Our target is octanoyltransferase.

Its sequence: MSRPDTLWLRQLGRQPYEPVWHAMQAYTDVRDSNSPDELWFLEHDAVFTQGQAGKAEHILMPGDIPIVQVDRGGQVTYHGPGQLVGYILVDLRRLGMGIRELVTAIESSIVNVLADLGIPAHPRADAPGVYVDSGAKIAQLGLRVRRGSTFHGLSLNIDMDLSVFQRINPCGHQGMVVTDIRRQSELEPLSQQELTGMLSTQLADVLGYKQCREVRGNSLPDLSEV

Our starting minibinder: GKKRDMPVTEEDLDQFIGRIVRRIVKKLNEEGIDVTEEQMKELMKGQIKKWRKEIKTDRDIAPVYKEFAPLDADGIKALLRKWGIDPDKYRKR

This is the structural model for those sequences.
């Protein structure tokens, strides 16, 4: 089928994890060849999520932060205040690409945004994510494909309590150092809204959409209209 | 193909300008140059007017952010002088 011209953007604000996760599953289950491709950008309440490759040994000291077993690819990760989360709801078949190409496009988009902020960064072949020159991880990726369409996505650390990452081994590597945009610049970070705009522009460009447009009202989709 | 950059709202631009001014004031005050944010906005009003005219999309913000992000106090003073603003005029004696 023909690829859509528009990549639709929803800015959801601060959200509990599970309702958005269930909305992604529902969208993926009901979408068809006429349904839009969407980006959902948001921030979550503090949560550890255990992906399908996750091992309990990588959850070291969860404390009071809930642990949710999820259907995302990858290992354990953390979402919380000061992290921009982007969920990628696209039909790979219409885009004519595989999951590896999408992962590369997401990594390139993050690298390009960080370069525009004066922060050199790169992906790694051996450990998914985006890393700054010191080797510290600044962004995480994890996706799921169902019926040729994706859900889950990316997270980009903006200005966080990074000590929470010490309670887990992200990517299964002991001693993985994490960072955020705040620690990479003396200028205050751009807002989540501003960074959402930059990331949405990069994703639309790299994935070949003609435009990126914000959904009116910026709420979760009404599934009767999908 | 054609790309559409995300538009910058007036509120976003106000917040961005505020970050720049706040950084400038902080670095100057650390050097004994006594200005407030309100005073600095007034001194910079020509440059701010230029930014409001030129910054329409997220792609327009990035070069300005990248210019300011690494600057120390000396870099800020040099930039203000290029704009016709003499920061030493406000130095405490």
């Amino acid at each position: 089928m023909s690829r859509p011209d528009t990549l639709w953007l929803r800015q959801l604000g601060r959200q509990p994890y599970e309702p958005v996760w269930h909305a992604m599953q529902a969208y993926t289950d009901v979408r068809d060849s006429n349904s839009p491709d969407e980006l959902w950008f948001l921030e979550h309440d503090a949560v550890f999520t255990q992906g399908q490759a996750g091992k309990a040994e990588h959850i070291l000291m969860p404390g009071d932060i809930p642990i949710v077993q999820v259907d995302r690819g990858g290992q354990v990760t953390y979402h919380g205040p000061g992290q921009l989360v982007g969920y990628i709801l696209v039909d790979l078949r219409r885009l004519g690409m595989g999951i590896r190409e999408l992962v590369t496009a997401i990594e390139s988009s993050i690298v390009n945004v960080l370069a525009d902020l004066g922060i050199p960064a790169h992906p790694r072949a051996d450990a998914p994510g985006v890393y700054v020159d010191s080797g510290a991880k600044i962004a995480q990726l994890g996706l799921r494909v169902r019926r040729g369409s994706t859900f889950h996505g990316l997270s980009l650390n903006i200005d966080m309590d990074l000590s929470v990452f010490q309670r887990i081994n992200p990517c299964g590597h002991q001693g993985m150092v994490v960072t955020d945009i705040r620690r990479q610049s003396e200028l205050e970070p751009l807002s989540q809204q501003e960074l959402t705009g930059m990331l949405s522009t990069q994703l639309a460009d790299v994935l070949g959409y003609k435009q990126c447009r914000e959904v009116r009202g910026n709420s979760l989709p009404d599934l009767s209209e999908v | 193909g054609k790309k559409r950059d995300m538009p910058v709202t007036e509120e976003d631009l106000d917040q961005f300008i505020g970050r720049i001014v706040r950084r400038i004031v902080k670095k100057l005050n650390e050097e004994g140059i006594d200005v407030t944010e309100e005073q600095m906005k007034e001194l910079m009003k020509g440059q701010i007017k230029k930014w409001r005219k030129e910054i329409k999309t997220d792609r327009d913000i990035a070069p300005v952010y990248k210019e300011f992000a690494p600057l120390d106090a000396d870099g800020i003073k040099a930039l203000l002088r290029k704009w016709g603003i003499d920061p030493d005029k406000y130095r405490k004696r």

Nothing here is measured; every structure and every outcome is a computed prediction.

## Step 1: R19->P

Our summary for R19->P: a predicted setback. In binder helix 1, R19 lies against target E188 and L190, hydrogen-bonds to the P189 backbone and forms a salt bridge with E194. Proline cannot supply those polar links and tends to break helices, which may explain why the variant has no reliable placement. We keep the start as the parent sequence, our best so far.

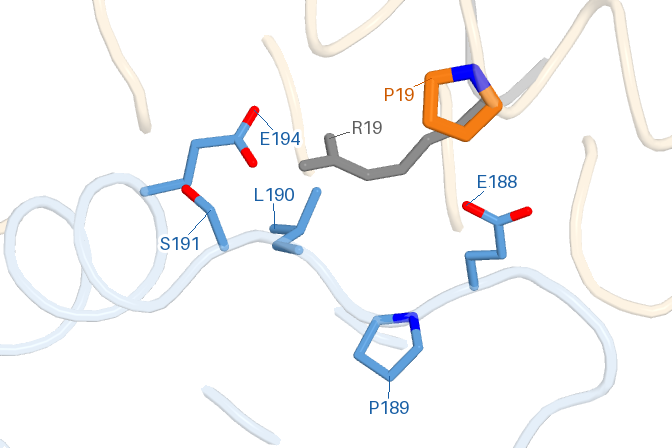
R19->P laid onto the parent's pose, with the old side chain gray, the new one orange, and target E188, P189, L190 and E194 blue. In every panel, a dashed line is a polar contact in that particular model; a bond that most other predictions lack is treated as absent in the text.

## Step 2: F16->Y/A69->S

With F16->Y/A69->S applied, predicted binding is reduced. Binder F16 in helix 1 touches target L190, and binder A69 in helix 3 touches target L187. Both substitutions bring hydroxyls toward greasy leucines, a likely mismatch, but the variant's pose is uncertain and we cannot blame either alone.

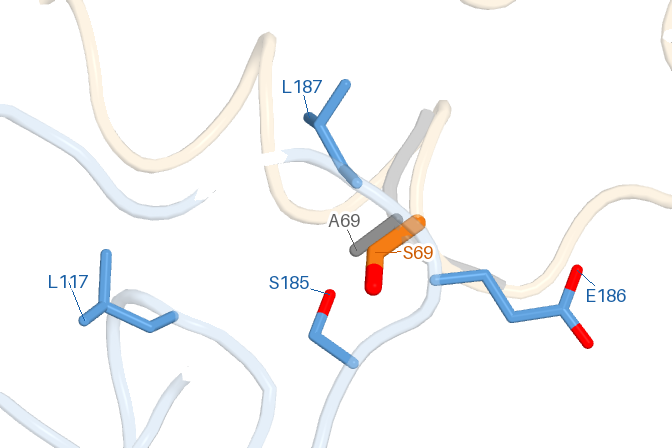
A69->S laid onto the parent's pose, near target S185 and L187.

## Step 3: R59->F

For the R59->F variant, the computed strength of binding shrinks. Binder R59, in helix 3, only grazes target T201, and the variant finds no dependable pose, so the contacts leave this loss unexplained.

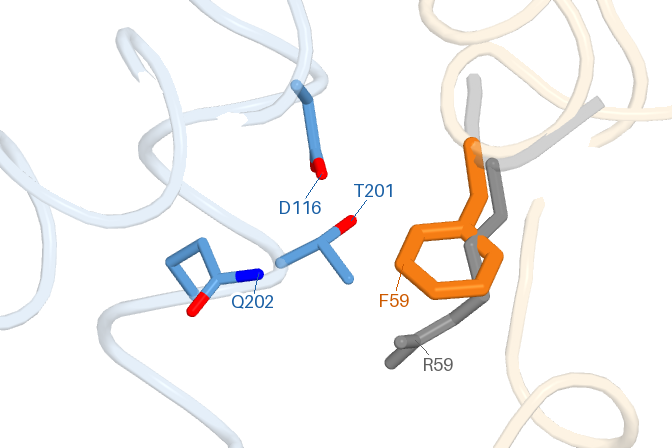
R59->F laid onto the parent's pose, near target T201 and Q202.

## Step 4: R23->F

The R23->F variant shows far better predicted binding. In binder helix 1, R23 rests on target E186 and L187, pairing its charge with E186. Phenylalanine gives up the salt bridge but keeps both neighbors, so covering the leucine with a nonpolar ring is probably worth more. This becomes the parent sequence.

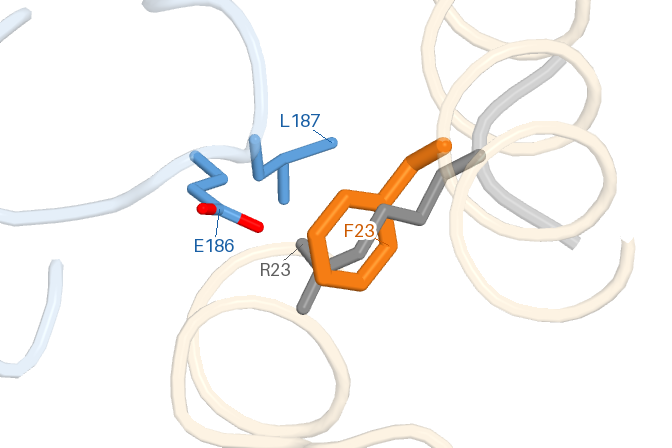
R23->F beside target E186 and L187.

## Step 5: D5->S/D12->L

Our summary for D5->S/D12->L: a predicted improvement. Binder loop position 5 only brushes target T201, before and after. In helix 1, position 12 trades a hydrogen bond to target Q193 for packing against it, and binder R19 settles onto target L187, P189 and L190. Shedding negative charge may suit this acidic surface, though we cannot separate the substitutions. Both join the parent sequence.

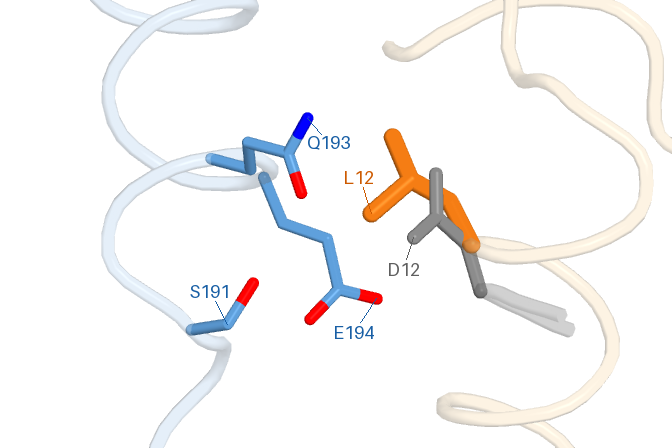
D12->L beside target Q193 and E194.

## Step 6: Y65->L

With Y65->L applied, modelled binding is sharply reduced. From binder helix 3, Y65 nestles among target L117, L187, P189 and L190 and hydrogen-bonds to the backbone of L187 and E188. Leucine reaches only target L190 and M198. It apparently lacks both the size and the hydroxyl this site favors.

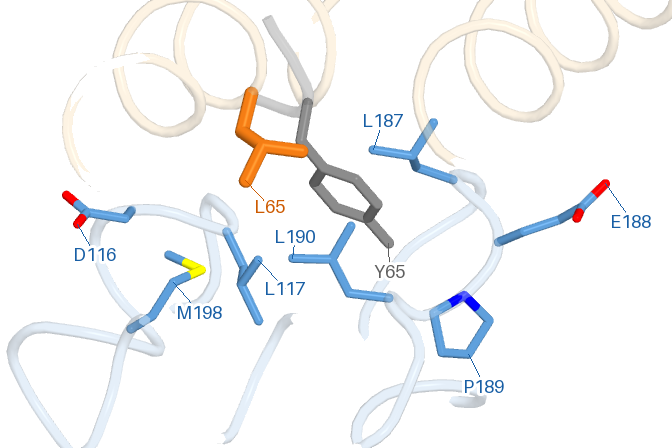
Y65->L among target L117, L187, L190 and M198.

## Step 7: R4->Y

For the R4->Y variant, the expected strength of binding roughly persists. Binder loop residue R4 lies along target A204, D205 and K210, with a salt bridge to D205 and hydrogen bonds to the Y209 and K210 backbone. Tyrosine instead meets target T201, Q211 and C212, bonding to the C212 backbone. One foothold seems to replace another, and the parent sequence stays.

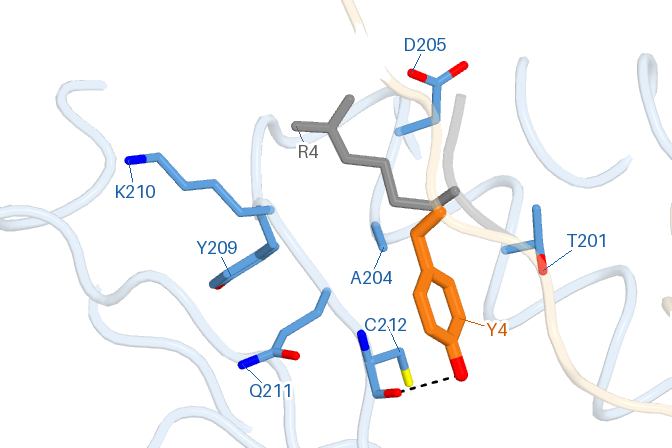
R4->Y near target D205, K210, Q211 and C212.

## Step 8: R4->I/K27->Q

The R4->I/K27->Q variant shows essentially unchanged predicted binding. Binder I4 loses the salt bridge to target D205 but keeps its main-chain hydrogen bond there and spreads onto target T201 and Q211. In helix 1, Q27 replaces a salt bridge to target E186 with a hydrogen bond. These charge pairs look replaceable, but we carry neither substitution forward.

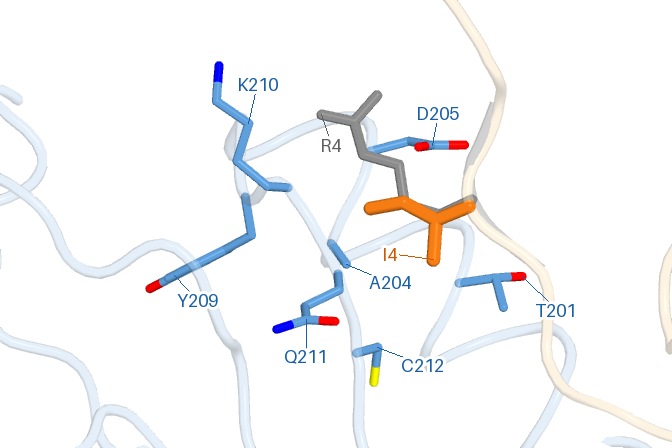
R4->I near target T201, D205 and Q211.

## Step 9: D58->Y

Our summary for D58->Y: a predicted setback. In binder helix 3, D58 sits against target G197 and M198 and hydrogen-bonds to T201. Tyrosine keeps the packing and adds target E194, but loses that bond. A short polar group probably fits better this close to the target helix.

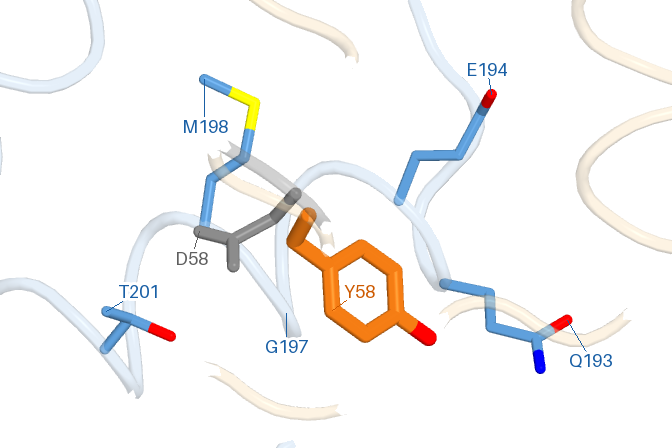
D58->Y beside target E194, G197, M198 and T201.

## Step 10: R22->E

With R22->E applied, binding is expected to be reduced. R22, in binder helix 1, forms a salt bridge with target E188, whereas glutamate holds no lasting contact. Reversing the charge likely turns attraction into repulsion.

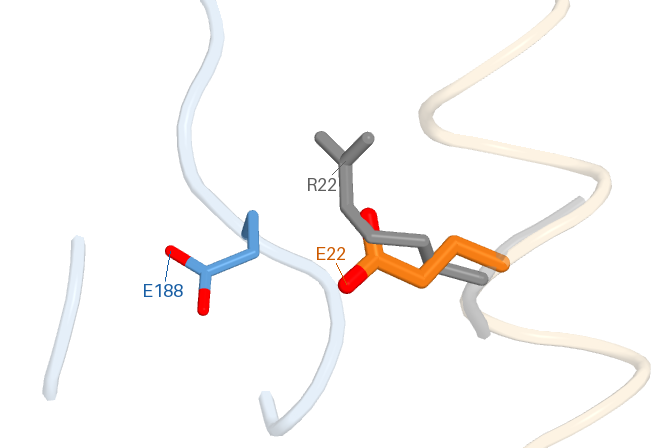
R22->E near target E188.

## Step 11: M6->T/A62->R

For the M6->T/A62->R variant, the predicted strength of binding shrinks greatly. Binder loop residue M6 rests on target G197 and C212, its backbone bonding to T201; threonine hardly reaches that surface. In helix 3, A62 touches target D116, and arginine adds a salt bridge there plus contact with M198. Meanwhile, binder D58 loses its hold on target G197 and T201. Lost loop packing, crowding at 62, or both could be responsible.

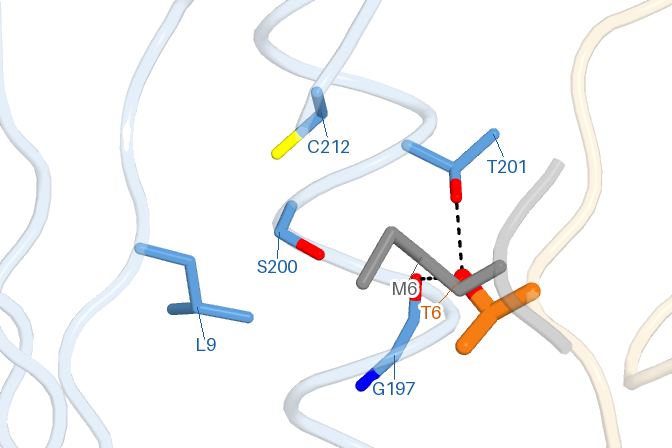
M6->T near target G197, T201 and C212.

## Step 12: A62->I

The A62->I variant shows poorer computed binding. Isoleucine keeps alanine's contact with target D116 and adds M198, but binder D58 again lets go of target G197 and T201, and binder M6 leaves target C212. Seeing D58 disturbed with both larger residues suggests that position 62 has little room.

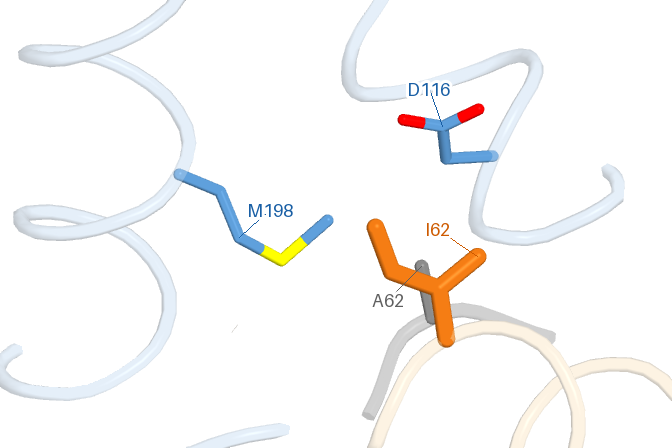
A62->I beside target D116 and M198.

## Step 13: L12->R

Our summary for L12->R: a modelled setback. Either side chain leans from helix 1 onto target Q193, so the local contacts explain little. Farther away, binder R4 loses contacts with target D205, Y209 and K210, though its tolerance of substitution makes that an uncertain cause.

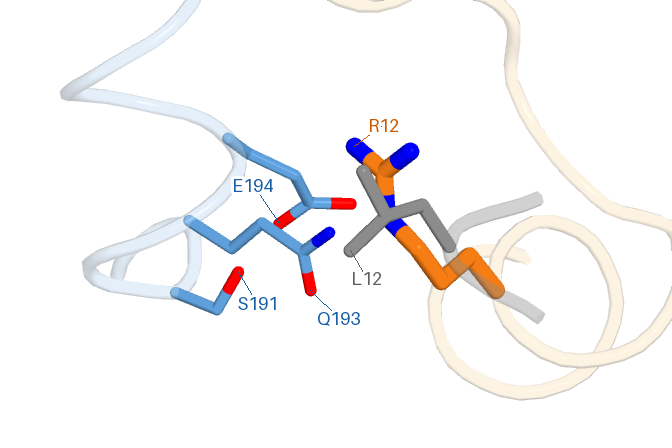
L12->R beside target Q193 and E194.

## Step 14: Q15->T

With Q15->T applied, predicted binding is about maintained. In binder helix 1, glutamine skims target S191, while threonine skims E194. The position appears peripheral, and we keep the parent sequence.

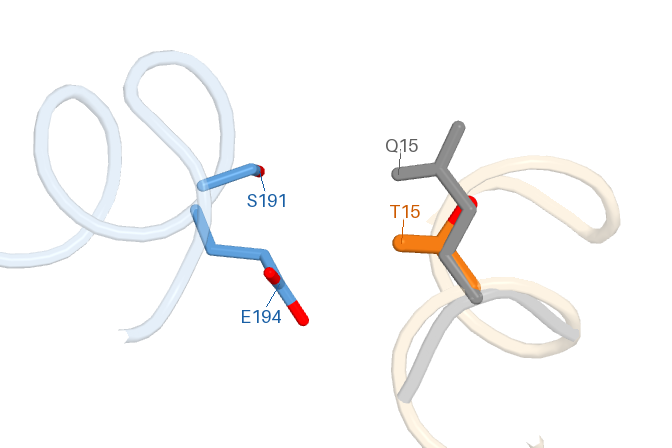
Q15->T near target S191 and E194.

## Step 15: M6->I/Y65->R

For the M6->I/Y65->R variant, the computed strength of binding falls steeply. Binder I6 still touches target G197 and C212 but loses the main-chain bond to T201. Binder R65 hydrogen-bonds to the target backbone at L117, L187 and E188, yet no longer packs against L117 or P189. Putting a charge among leucines in place of a ring is plausibly costly, although position 6 may contribute.

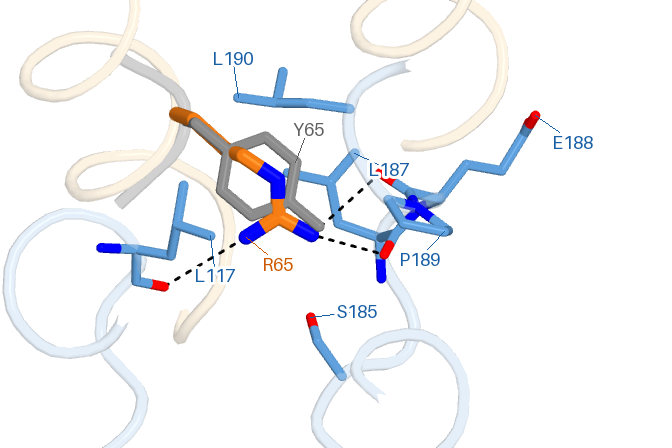
Y65->R among target L117, L187, P189 and L190.

## Step 16: R4->I/K27->M

The R4->I/K27->M variant shows much the same predicted binding. Binder I4 again lies along target A204, D205, K210 and Q211 without a salt bridge, and binder M27 scarcely meets target E186. Even a polar contact from position 27 seems dispensable in this pairing. The parent sequence stays.

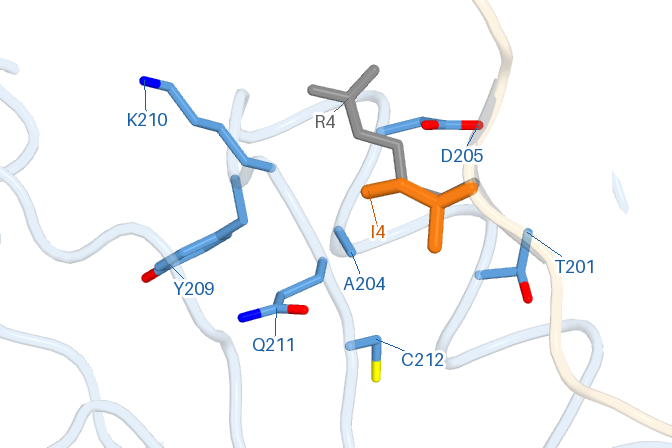
R4->I beside target A204, D205, K210 and Q211.

## What this target wants

Our best design comes from step 5 and carries D5->S/D12->L/R23->F. It is predicted to bind far better than the start.

Its sequence: GKKRSMPVTEELLDQFIGRIVRFIVKKLNEEGIDVTEEQMKELMKGQIKKWRKEIKTDRDIAPVYKEFAPLDADGIKALLRKWGIDPDKYRKR

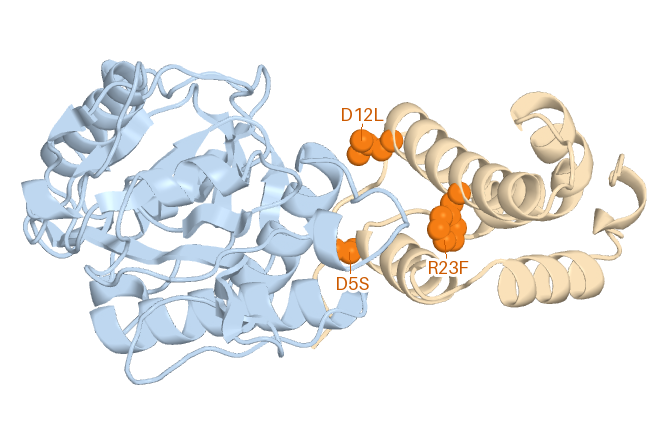
The final complex, with the target pale blue, the binder pale orange and side chains that differ from the start as orange spheres.

The predictions favor nonpolar cover over target L117, L187 and L190. On the binder, that means phenylalanine at 23 and tyrosine at 65, whose hydroxyl also reaches the target backbone, with F16, I20, I61 and A69 alongside. Around this patch, they favor arginines at binder positions 19 and 22, facing target E194 and E188.

Against the target's helices, the favored binder keeps leucine at 12, a short hydrogen-bonding residue at 58 and a small one at 62. It also retains R59 and M6, although M6 is never varied alone. Positions 4, 15 and 27 look more forgiving.

The predictions argue against proline at 19, negative charge at 22, bulk at 58 or 62, adding hydroxyls at 16 and 69 together, and especially giving up the tyrosine at 65.